Q: The target is the bacterial ribosome association toxin RatA: MPQITRSALVPFSAKQMFDLVNDVESYPAFLPGCAGSKIIESSDQHMMAAVDVAKAGIKKTFVTRNQLTSFQNIEMQLVEGPFQKLVGGWKFIELDAEACKVELNLDFEFTNAIVEMAFGKVFKELTNNMVSAFTQRAKEIYGF

The starting design is a 68-residue minibinder: DMTEGDRKTIILIEFAQDARANGRKLTSEEMQDIAIMLGKLFAEGEASPELLIEAARYYLELVKAAEQ

Predicted structure:
């Protein structure tokens, strides 16, 4: 099963990075390729969100159900999108009060080989850029 | 058992090992942030000296790779 693993060591707290990643409605303002976002349902422990991704003439909507463990992780399961399966999420591992390790881990399977051929590279580029985009956004918001 | 300083130092080692395995070149800003994190661990004195030296060696290798 294909996996994506990305991480960064950042000079922001686990809380800061958790709050930023969980602020799904802000994504179009700074995430390259994000054309829109919407929170469908939310509570302190759960969120269902839709994100529109458009890059290189390709537009896809991802709907995920997220389980939230405050300041520690966001567990994601796909509800709708170009995958047979997409599971994983974010971890925020505290180093100290002002630093953490941010991890993105996804296990996925595209709907079929045609989708993989057309979308696989774009998806990898998106996920490669996602962690750095959040790091740059944190610098803008938290005064770095 | 394992101290909080050891836990933090192991996280830095694991990140460096992964960066090396994937050929990831860290930016000057990333290396500066990590150097500050490592310096705090040395100053705190909770982590074993052997782990701290191991972490420092990994990050020196990453610095040399980034200069190429």
């Amino acid at each position: 099963m294909p996996q994506i693993t990305r991480s960064a060591l950042v000079p922001f707290s686990a809380k800061q990075m958790f709050d930023l990643v969980n602020d799904v409605e802000s994504y179009p303002a700074f995430l390259p390729g994000c054309a829109g976002s919407k929170i469908i349902e939310s509570s302190d422990q759960h969120m269902m969100a839709a994100v529109d991704v458009a890059k290189a003439g390709i537009k896809k909507t991802f709907v995920t159900r997220n389980q939230l463990t405050s300041f520690q992780n966001i567990e994601m399961q796909l509800v709708e999108g170009p995958f047979q399966k997409l599971v994983g999420g974010w971890k925020f591992i505290e180093l100290d009060a002002e630093a953490c390790k941010v991890e993105l881990n996804l296990d996925f399977e595209f709907t079929n080989a045609i989708v993989e051929m057309a979308f696989g590279k774009v998806f990898k580029e998106l996920t490669n850029n996602m962690v750095s985009a959040f790091t740059q956004r944190a610098k803008e918001i938290y005064g770095f | 058992d394992m101290t909080e300083g050891d836990r933090k130092t192991i996280i830095l080692i694991e990140f460096a090992q992964d960066a090396r395995a994937n050929g990831r070149k860290l930016t000057s800003e990333e290396m500066q942030d990590i150097a500050i994190m490592l310096g705090k661990l040395f100053a705190e004195g909770e982590a074993s000296p052997e782990l701290l030296i191991e972490a420092a060696r990994y990050y020196l290798e990453l610095v040399k790779a980034a200069e190429q």

Where do the two meet?

A: Mainly on two target strands, Ser7 to Val10 and Ile93 to Asp96, with Pro11, Lys101 and Lys139 nearby. The binder's first two helices cover the target's hydrophobic Leu9 and Leu95, and add hydrogen bonds and salt bridges. All structures and changes in binding here are predictions, not measurements.

Q: The first candidate changes binder Ile11 to Arg and Glu29 to Asp. How does it fare?

A: It is predicted to bind far worse than the start and has no reliable pose. Ile11, on helix 1, lies against target Leu95 and Lys101, while Glu29, on helix 2, forms a salt bridge with target Lys139. A positive charge beside Lys101 could be costly, as could a shorter acid reaching for Lys139.

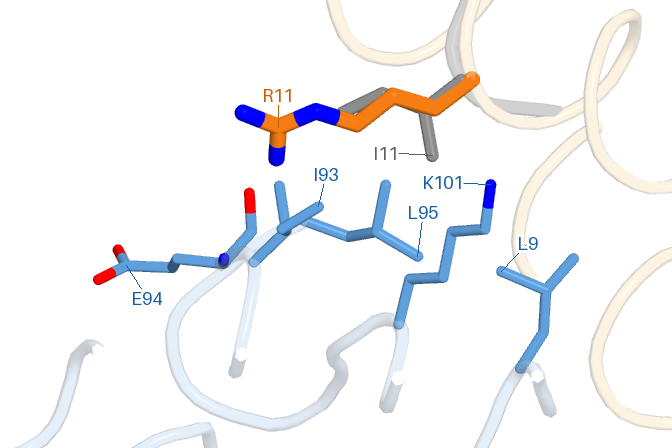
Ile11 to Arg is overlaid on the earlier pose, with the old side chain gray, the new one orange, and target Leu9, Leu95 and Lys101 among the blue residues. Here and below, any dashes link polar atoms that lie close in one sampled model; the text counts only contacts that most of the models share.

Q: What about Ile11 to Lys with Phe15 to Ile?

A: That pair is also far inferior by the score, with no dependable placement. Phe15, one helical turn from Ile11, contacts target Ser7, Ala8, Leu9 and Lys101. Isoleucine may cover that stretch less well than a flat ring, though the new charge at 11 could equally be responsible.

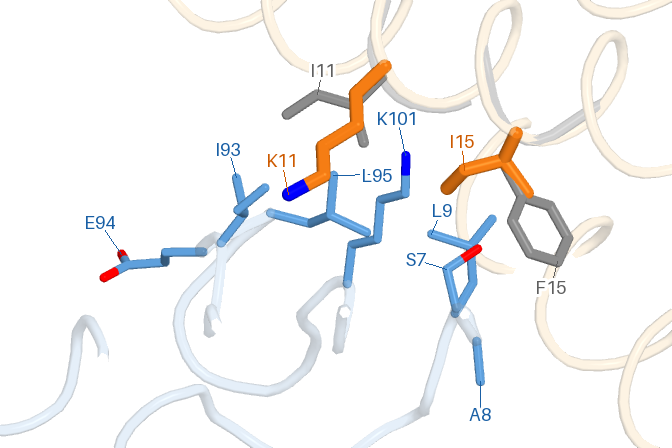
Ile11 to Lys and Phe15 to Ile are overlaid on the earlier pose near target Leu9, Leu95 and Lys101.

Q: And Ile11 to Lys with Phe15 to Leu?

A: This is a much poorer predicted binder than the start, and its pose is uncertain. Leucine suits a helix better than isoleucine, yet does not rescue the pair. Both candidates lose the ring and put lysine by target Leu95, so those effects remain entangled.

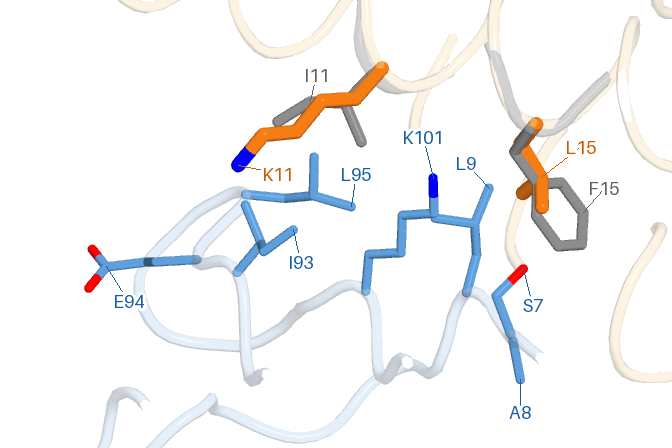
Ile11 to Lys and Phe15 to Leu are overlaid on the earlier pose near target Leu9, Leu95 and Lys101.

Q: Suppose the mutations are Ile11 to Phe and Phe15 to Tyr?

A: They are computed to be strongly unfavorable, leaving no trustworthy pose. Neither adds charge, but a ring at 11 may crowd target Leu95 and Lys101, and the added hydroxyl at 15 may lack room or a partner.

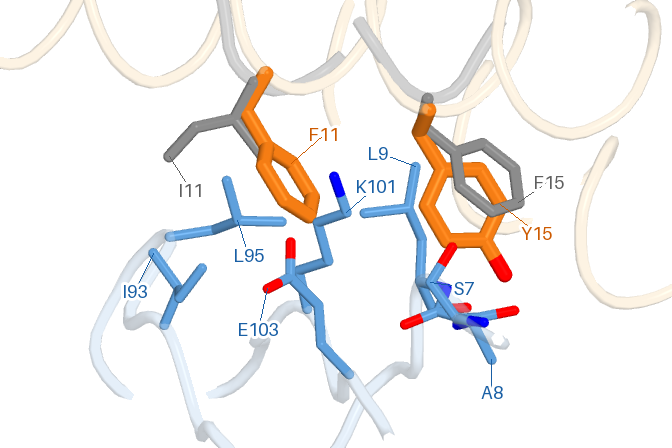
Ile11 to Phe and Phe15 to Tyr are overlaid on the earlier pose near target Leu9, Leu95, Lys101 and Glu103.

Q: How about Asp33 to Lys in helix 2, with Tyr59 to Pro in helix 3?

A: Predicted binding is far worse, and the new contacts are unresolved. Asp33 rests on target Pro11, whereas Tyr59 only grazes target Leu9. Proline may disrupt helix 3, and the charge reversal at 33 may also contribute.

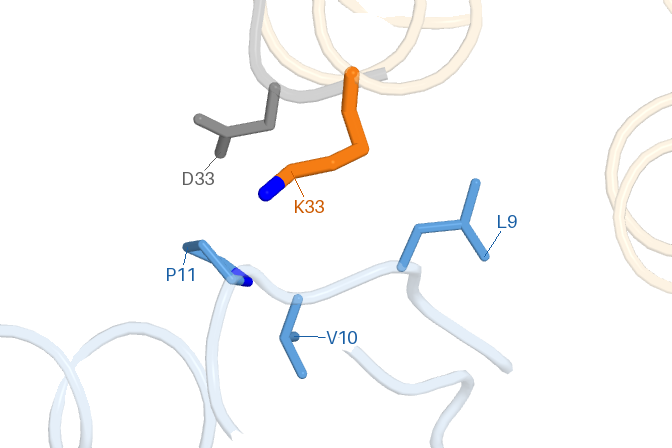
Asp33 to Lys is shown with target Leu9, Val10 and Pro11.

Q: What does Lys40 to Tyr, in helix 2, do alone?

A: It makes a much poorer predicted binder, with no settled pose. Lys40 forms a salt bridge with target Asp96, which tyrosine cannot do, but the bulky ring itself may be the difficulty. The start remains the running best.

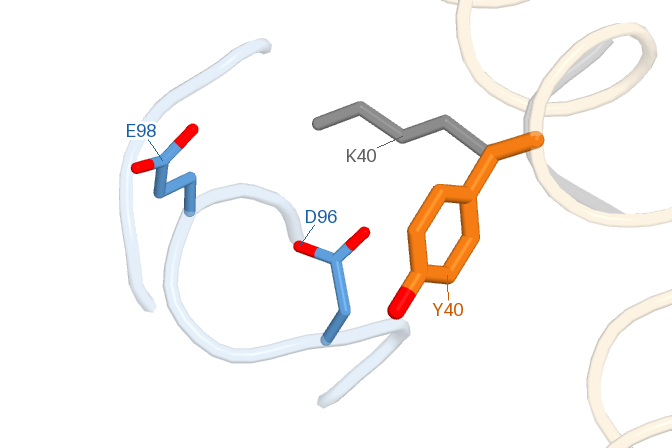
Lys40 to Tyr is overlaid on the earlier pose near target Asp96 and Glu98.

Q: And Arg24 to Gln, in the loop after helix 1?

A: This candidate is predicted to bind better and becomes the running best. Gln24 keeps the hydrogen bond to the backbone of target Ser7 and adds packing against target Arg6, where a neutral side chain may be more welcome than another positive one. Elsewhere, binder Asp33 gains a salt bridge with target Lys139 and binder Met37 reaches target Pro11, while binder Lys8 loses its hydrogen bond to the backbone of target Leu95.

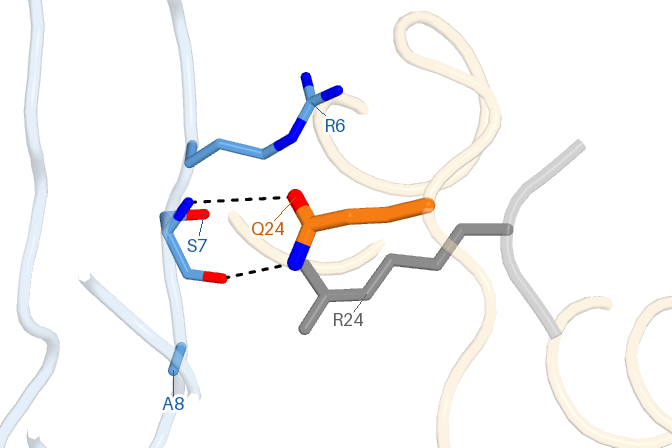
Arg24 to Gln is shown with target Arg6, Ser7 and Ala8.

Q: With Gln24 in place, what about Arg7 to Tyr and Ile34 to His?

A: The pair is far inferior by the score and cannot be placed reliably. Binder Arg7 donates a hydrogen bond to the backbone of target Glu94, and Ile34 sits against target Leu9. Tyrosine may miss that bond, and polar histidine is probably a poorer neighbor for leucine.

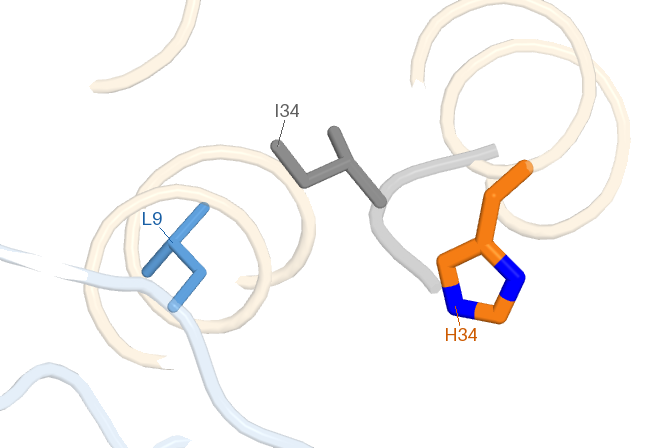
Ile34 to His is overlaid on the earlier pose beside target Leu9.

Q: How does Gln24 to Tyr compare?

A: It is predicted to bind far worse than the running best, without a clear pose. Glutamine and arginine are both flexible and both reach the backbone of target Ser7. A rigid ring plausibly cannot make that bond while fitting beside target Arg6.

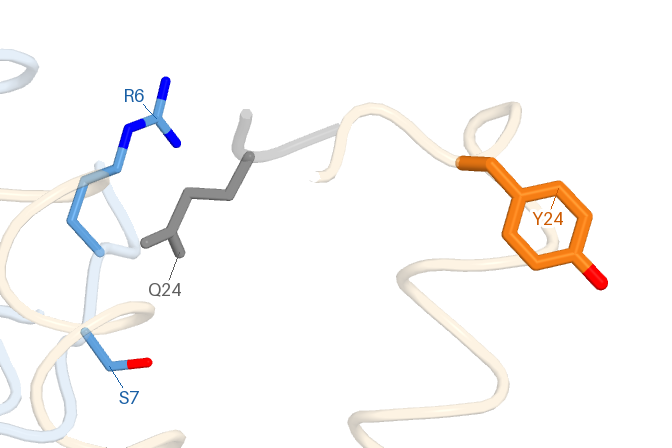
Gln24 to Tyr is overlaid on the earlier pose near target Arg6 and Ser7.

Q: What happens with Ile11 to Ser and Ile34 to Trp?

A: They are computed to be highly unfavorable, and no convincing pose emerges. In the running best, Ile11 touches target Ile93, Leu95 and Lys101, and Ile34 touches target Leu9. Serine may offer too little nonpolar surface at one spot, or tryptophan too much bulk at the other.

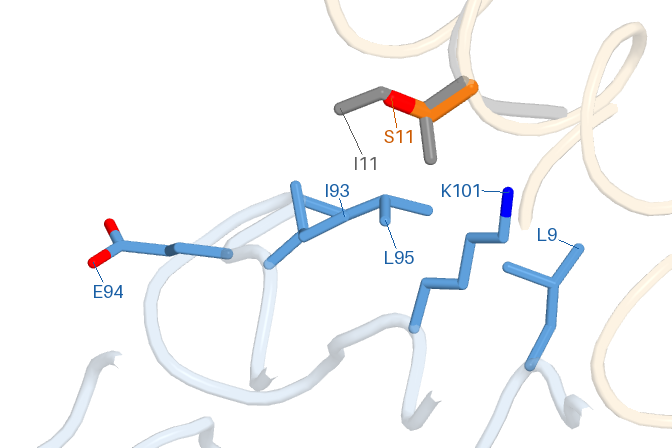
Ile11 to Ser is overlaid on the earlier pose near target Ile93, Leu95 and Lys101.

Q: And Lys8 to Met with Glu29 to Asp?

A: The result is a far poorer predicted binder whose placement is uncertain. Binder Lys8 lies along target Leu95, and Glu29 pairs with target Lys139. Methionine could in principle keep that packing, which casts suspicion on the shorter acid, but neither mutation is isolated.

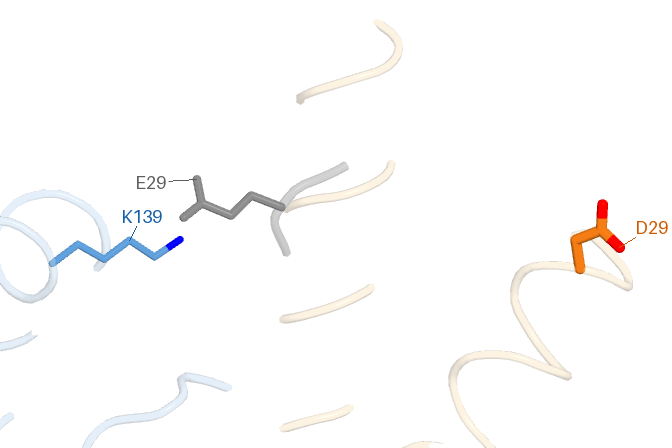
Glu29 to Asp is overlaid on the earlier pose beside target Lys139.

Q: What about Arg7 to Gly and Asn22 to His, both in helix 1?

A: By the score this candidate is far inferior, and it has no dependable pose. Glycine removes the side chain that bonds to target Glu94 and may loosen the helix. Asn22 touches target Thr5, where histidine might fit less well.

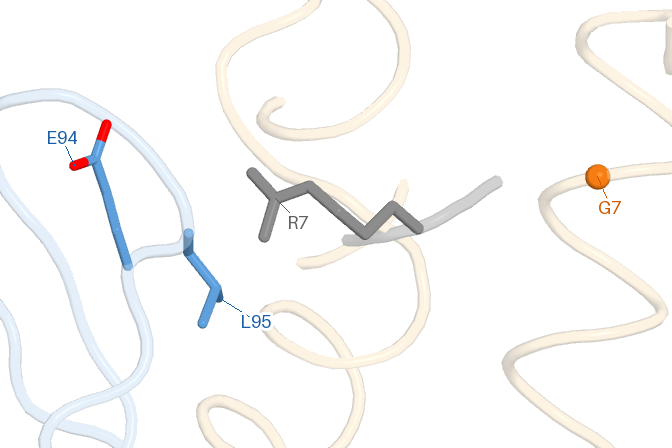
Arg7 to Gly is overlaid on the earlier pose near target Glu94 and Leu95.

Q: How does Lys40 to Tyr fare now that Gln24 is present?

A: Again it is predicted to bind far worse, with its pose unresolved. Lys40 has no consistent target contact in this running best, so a lost salt bridge cannot account for both results. The contacts leave this one unexplained.

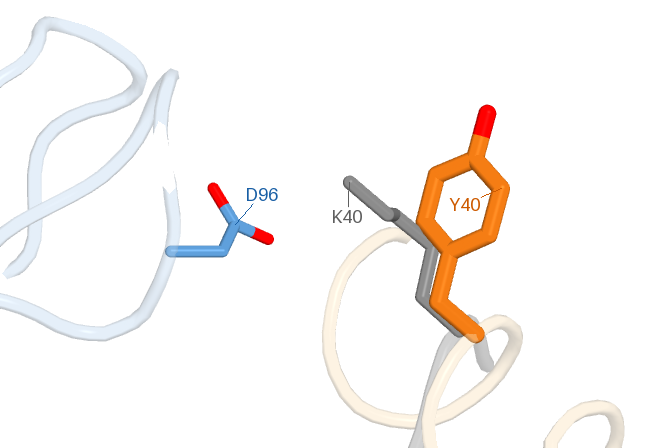
Lys40 to Tyr is overlaid on the earlier pose beside target Asp96.

Q: What about Asp33 to Ile with Met37 to Val, both in helix 2?

A: The pair is superior by the score and gives the new running best. Asp33 meets target Pro11 and Lys139; Ile33 gives up the salt bridge but covers target Leu9, Val10 and Pro11. Those are the residues Met37 covers beforehand, and the smaller Val37 only brushes target Leu95 and Asp96. Position 33 thus appears to take over the hydrophobic patch, though neither mutation can be credited alone.

The pose also shifts. Binder Lys8 and Glu30 gain hydrogen bonds to the backbones of target Leu95 and Leu9, respectively, and binder Glu29 reaches Pro11. Binder Arg7, Ile11 and Leu12 lose their respective contacts with target Glu94, Lys101 and Leu9.

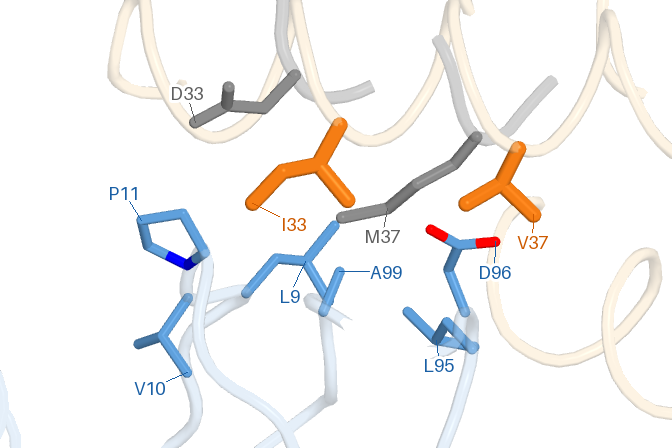
Asp33 to Ile and Met37 to Val are shown near target Leu9, Val10, Pro11, Leu95 and Asp96, with the old binder overlaid on the new pose.

Q: From there, how do Lys8 to Ile and Ile33 to Trp fare?

A: They are computed to be very unfavorable, with no credible pose. An isoleucine side chain cannot make Lys8's hydrogen bond to target Leu95, and tryptophan may be too large for Ile33's place against target Leu9, Val10 and Pro11.

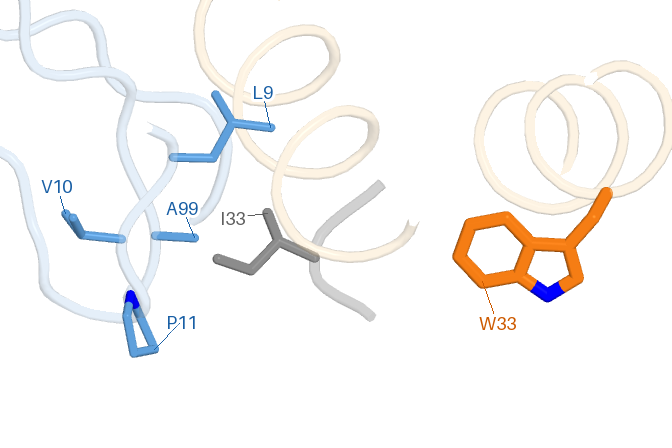
Ile33 to Trp is overlaid on the earlier pose near target Leu9, Val10 and Pro11.

Q: And Ile11 to Thr with Gln24 to Arg?

A: This is a better predicted binder, and both mutations carry forward. In the shifted pose, Ile11 touches only target Leu95 and Gln24 has no lasting contact. Thr11 meets target Ile93, Leu95 and Lys101, while Arg24 restores the hydrogen bond to the backbone of target Ser7. Threonine keeps isoleucine's branching in a smaller side chain, and arginine's length may now be useful, but their shares of the gain are unknown.

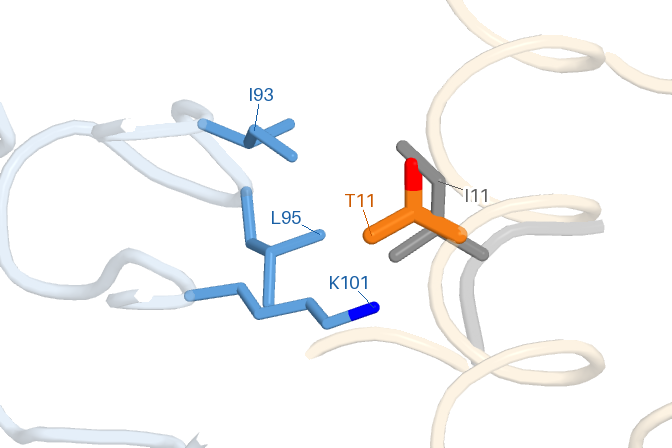
Ile11 to Thr is shown with target Ile93, Leu95 and Lys101.

Q: What does Ile33 to Gln do?

A: It is predicted to bind far worse than the running best. Gln33 keeps contact with target Pro11 but loses Leu9 and Val10. As a lone mutation, it supports the inference that hydrophobic coverage from position 33 matters in this pose.

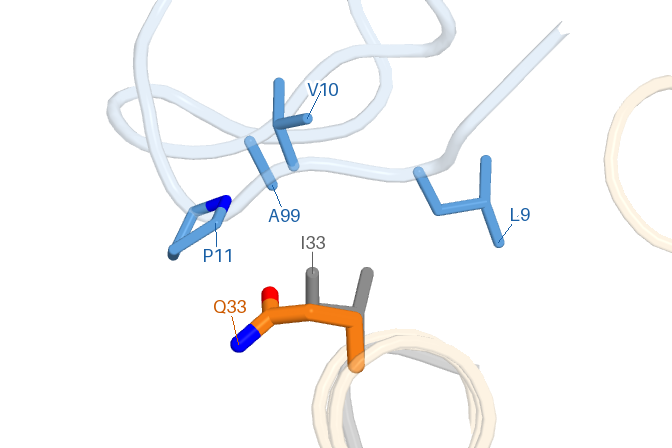
Ile33 to Gln is shown with target Leu9, Val10, Pro11 and Ala99.

Q: How about Thr11 to Trp with Arg24 to Thr?

A: That candidate is far inferior by the score, and its contacts are uncertain. Tryptophan may overfill Thr11's space among target Ile93, Leu95 and Lys101, while threonine at 24 is probably too short to reach target Ser7.

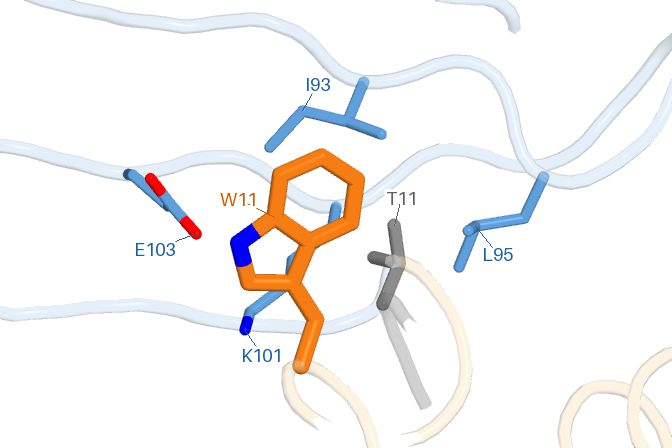
Thr11 to Trp is shown with target Ile93, Leu95, Lys101 and Glu103.

Q: Which design is best overall?

A: The one that differs from the start by Ile11 to Thr, Asp33 to Ile and Met37 to Val, with arginine back at 24. It is predicted to bind far better than the start, and its interface is modelled with confidence.

Its sequence is: DMTEGDRKTITLIEFAQDARANGRKLTSEEMQIIAIVLGKLFAEGEASPELLIEAARYYLELVKAAEQ

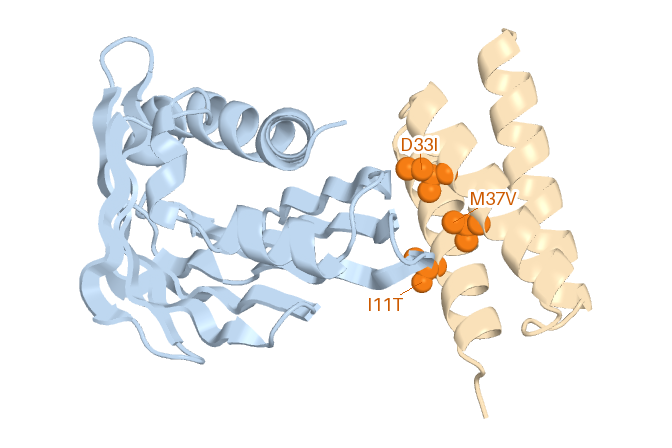
The whole complex is shown with the target pale blue, the binder pale orange and the side chains that differ from the start as orange spheres.

Q: What does this target want from a binder?

A: The predictions favor closely fitted nonpolar cover for target Leu9, Val10, Pro11 and Leu95. The binder supplies a ring at Phe15 and aliphatic side chains at Leu12, Ile33, Ile34 and Val37, with the clearest evidence for Ile33. At 11 they favor a compact branched residue such as threonine.

Around that core, the favored design has Arg7, Arg24 and Glu30 bonding to the target backbone at Glu94, Ser7 and Leu9, and Glu29 and Lys40 pairing with target Lys139 and Asp96. Position 24 appears to need a flexible hydrogen bond donor, glutamine or arginine depending on the pose.

The predictions disfavor tyrosine at 24 or 40 and glutamine at 33. Less certainly, because these mutations come in pairs, they disfavor positive charge, rings or serine at 11, replacing Phe15 or Arg7, bulky rings at 33 or 34, shortening Glu29, and introducing glycine or proline into the helices.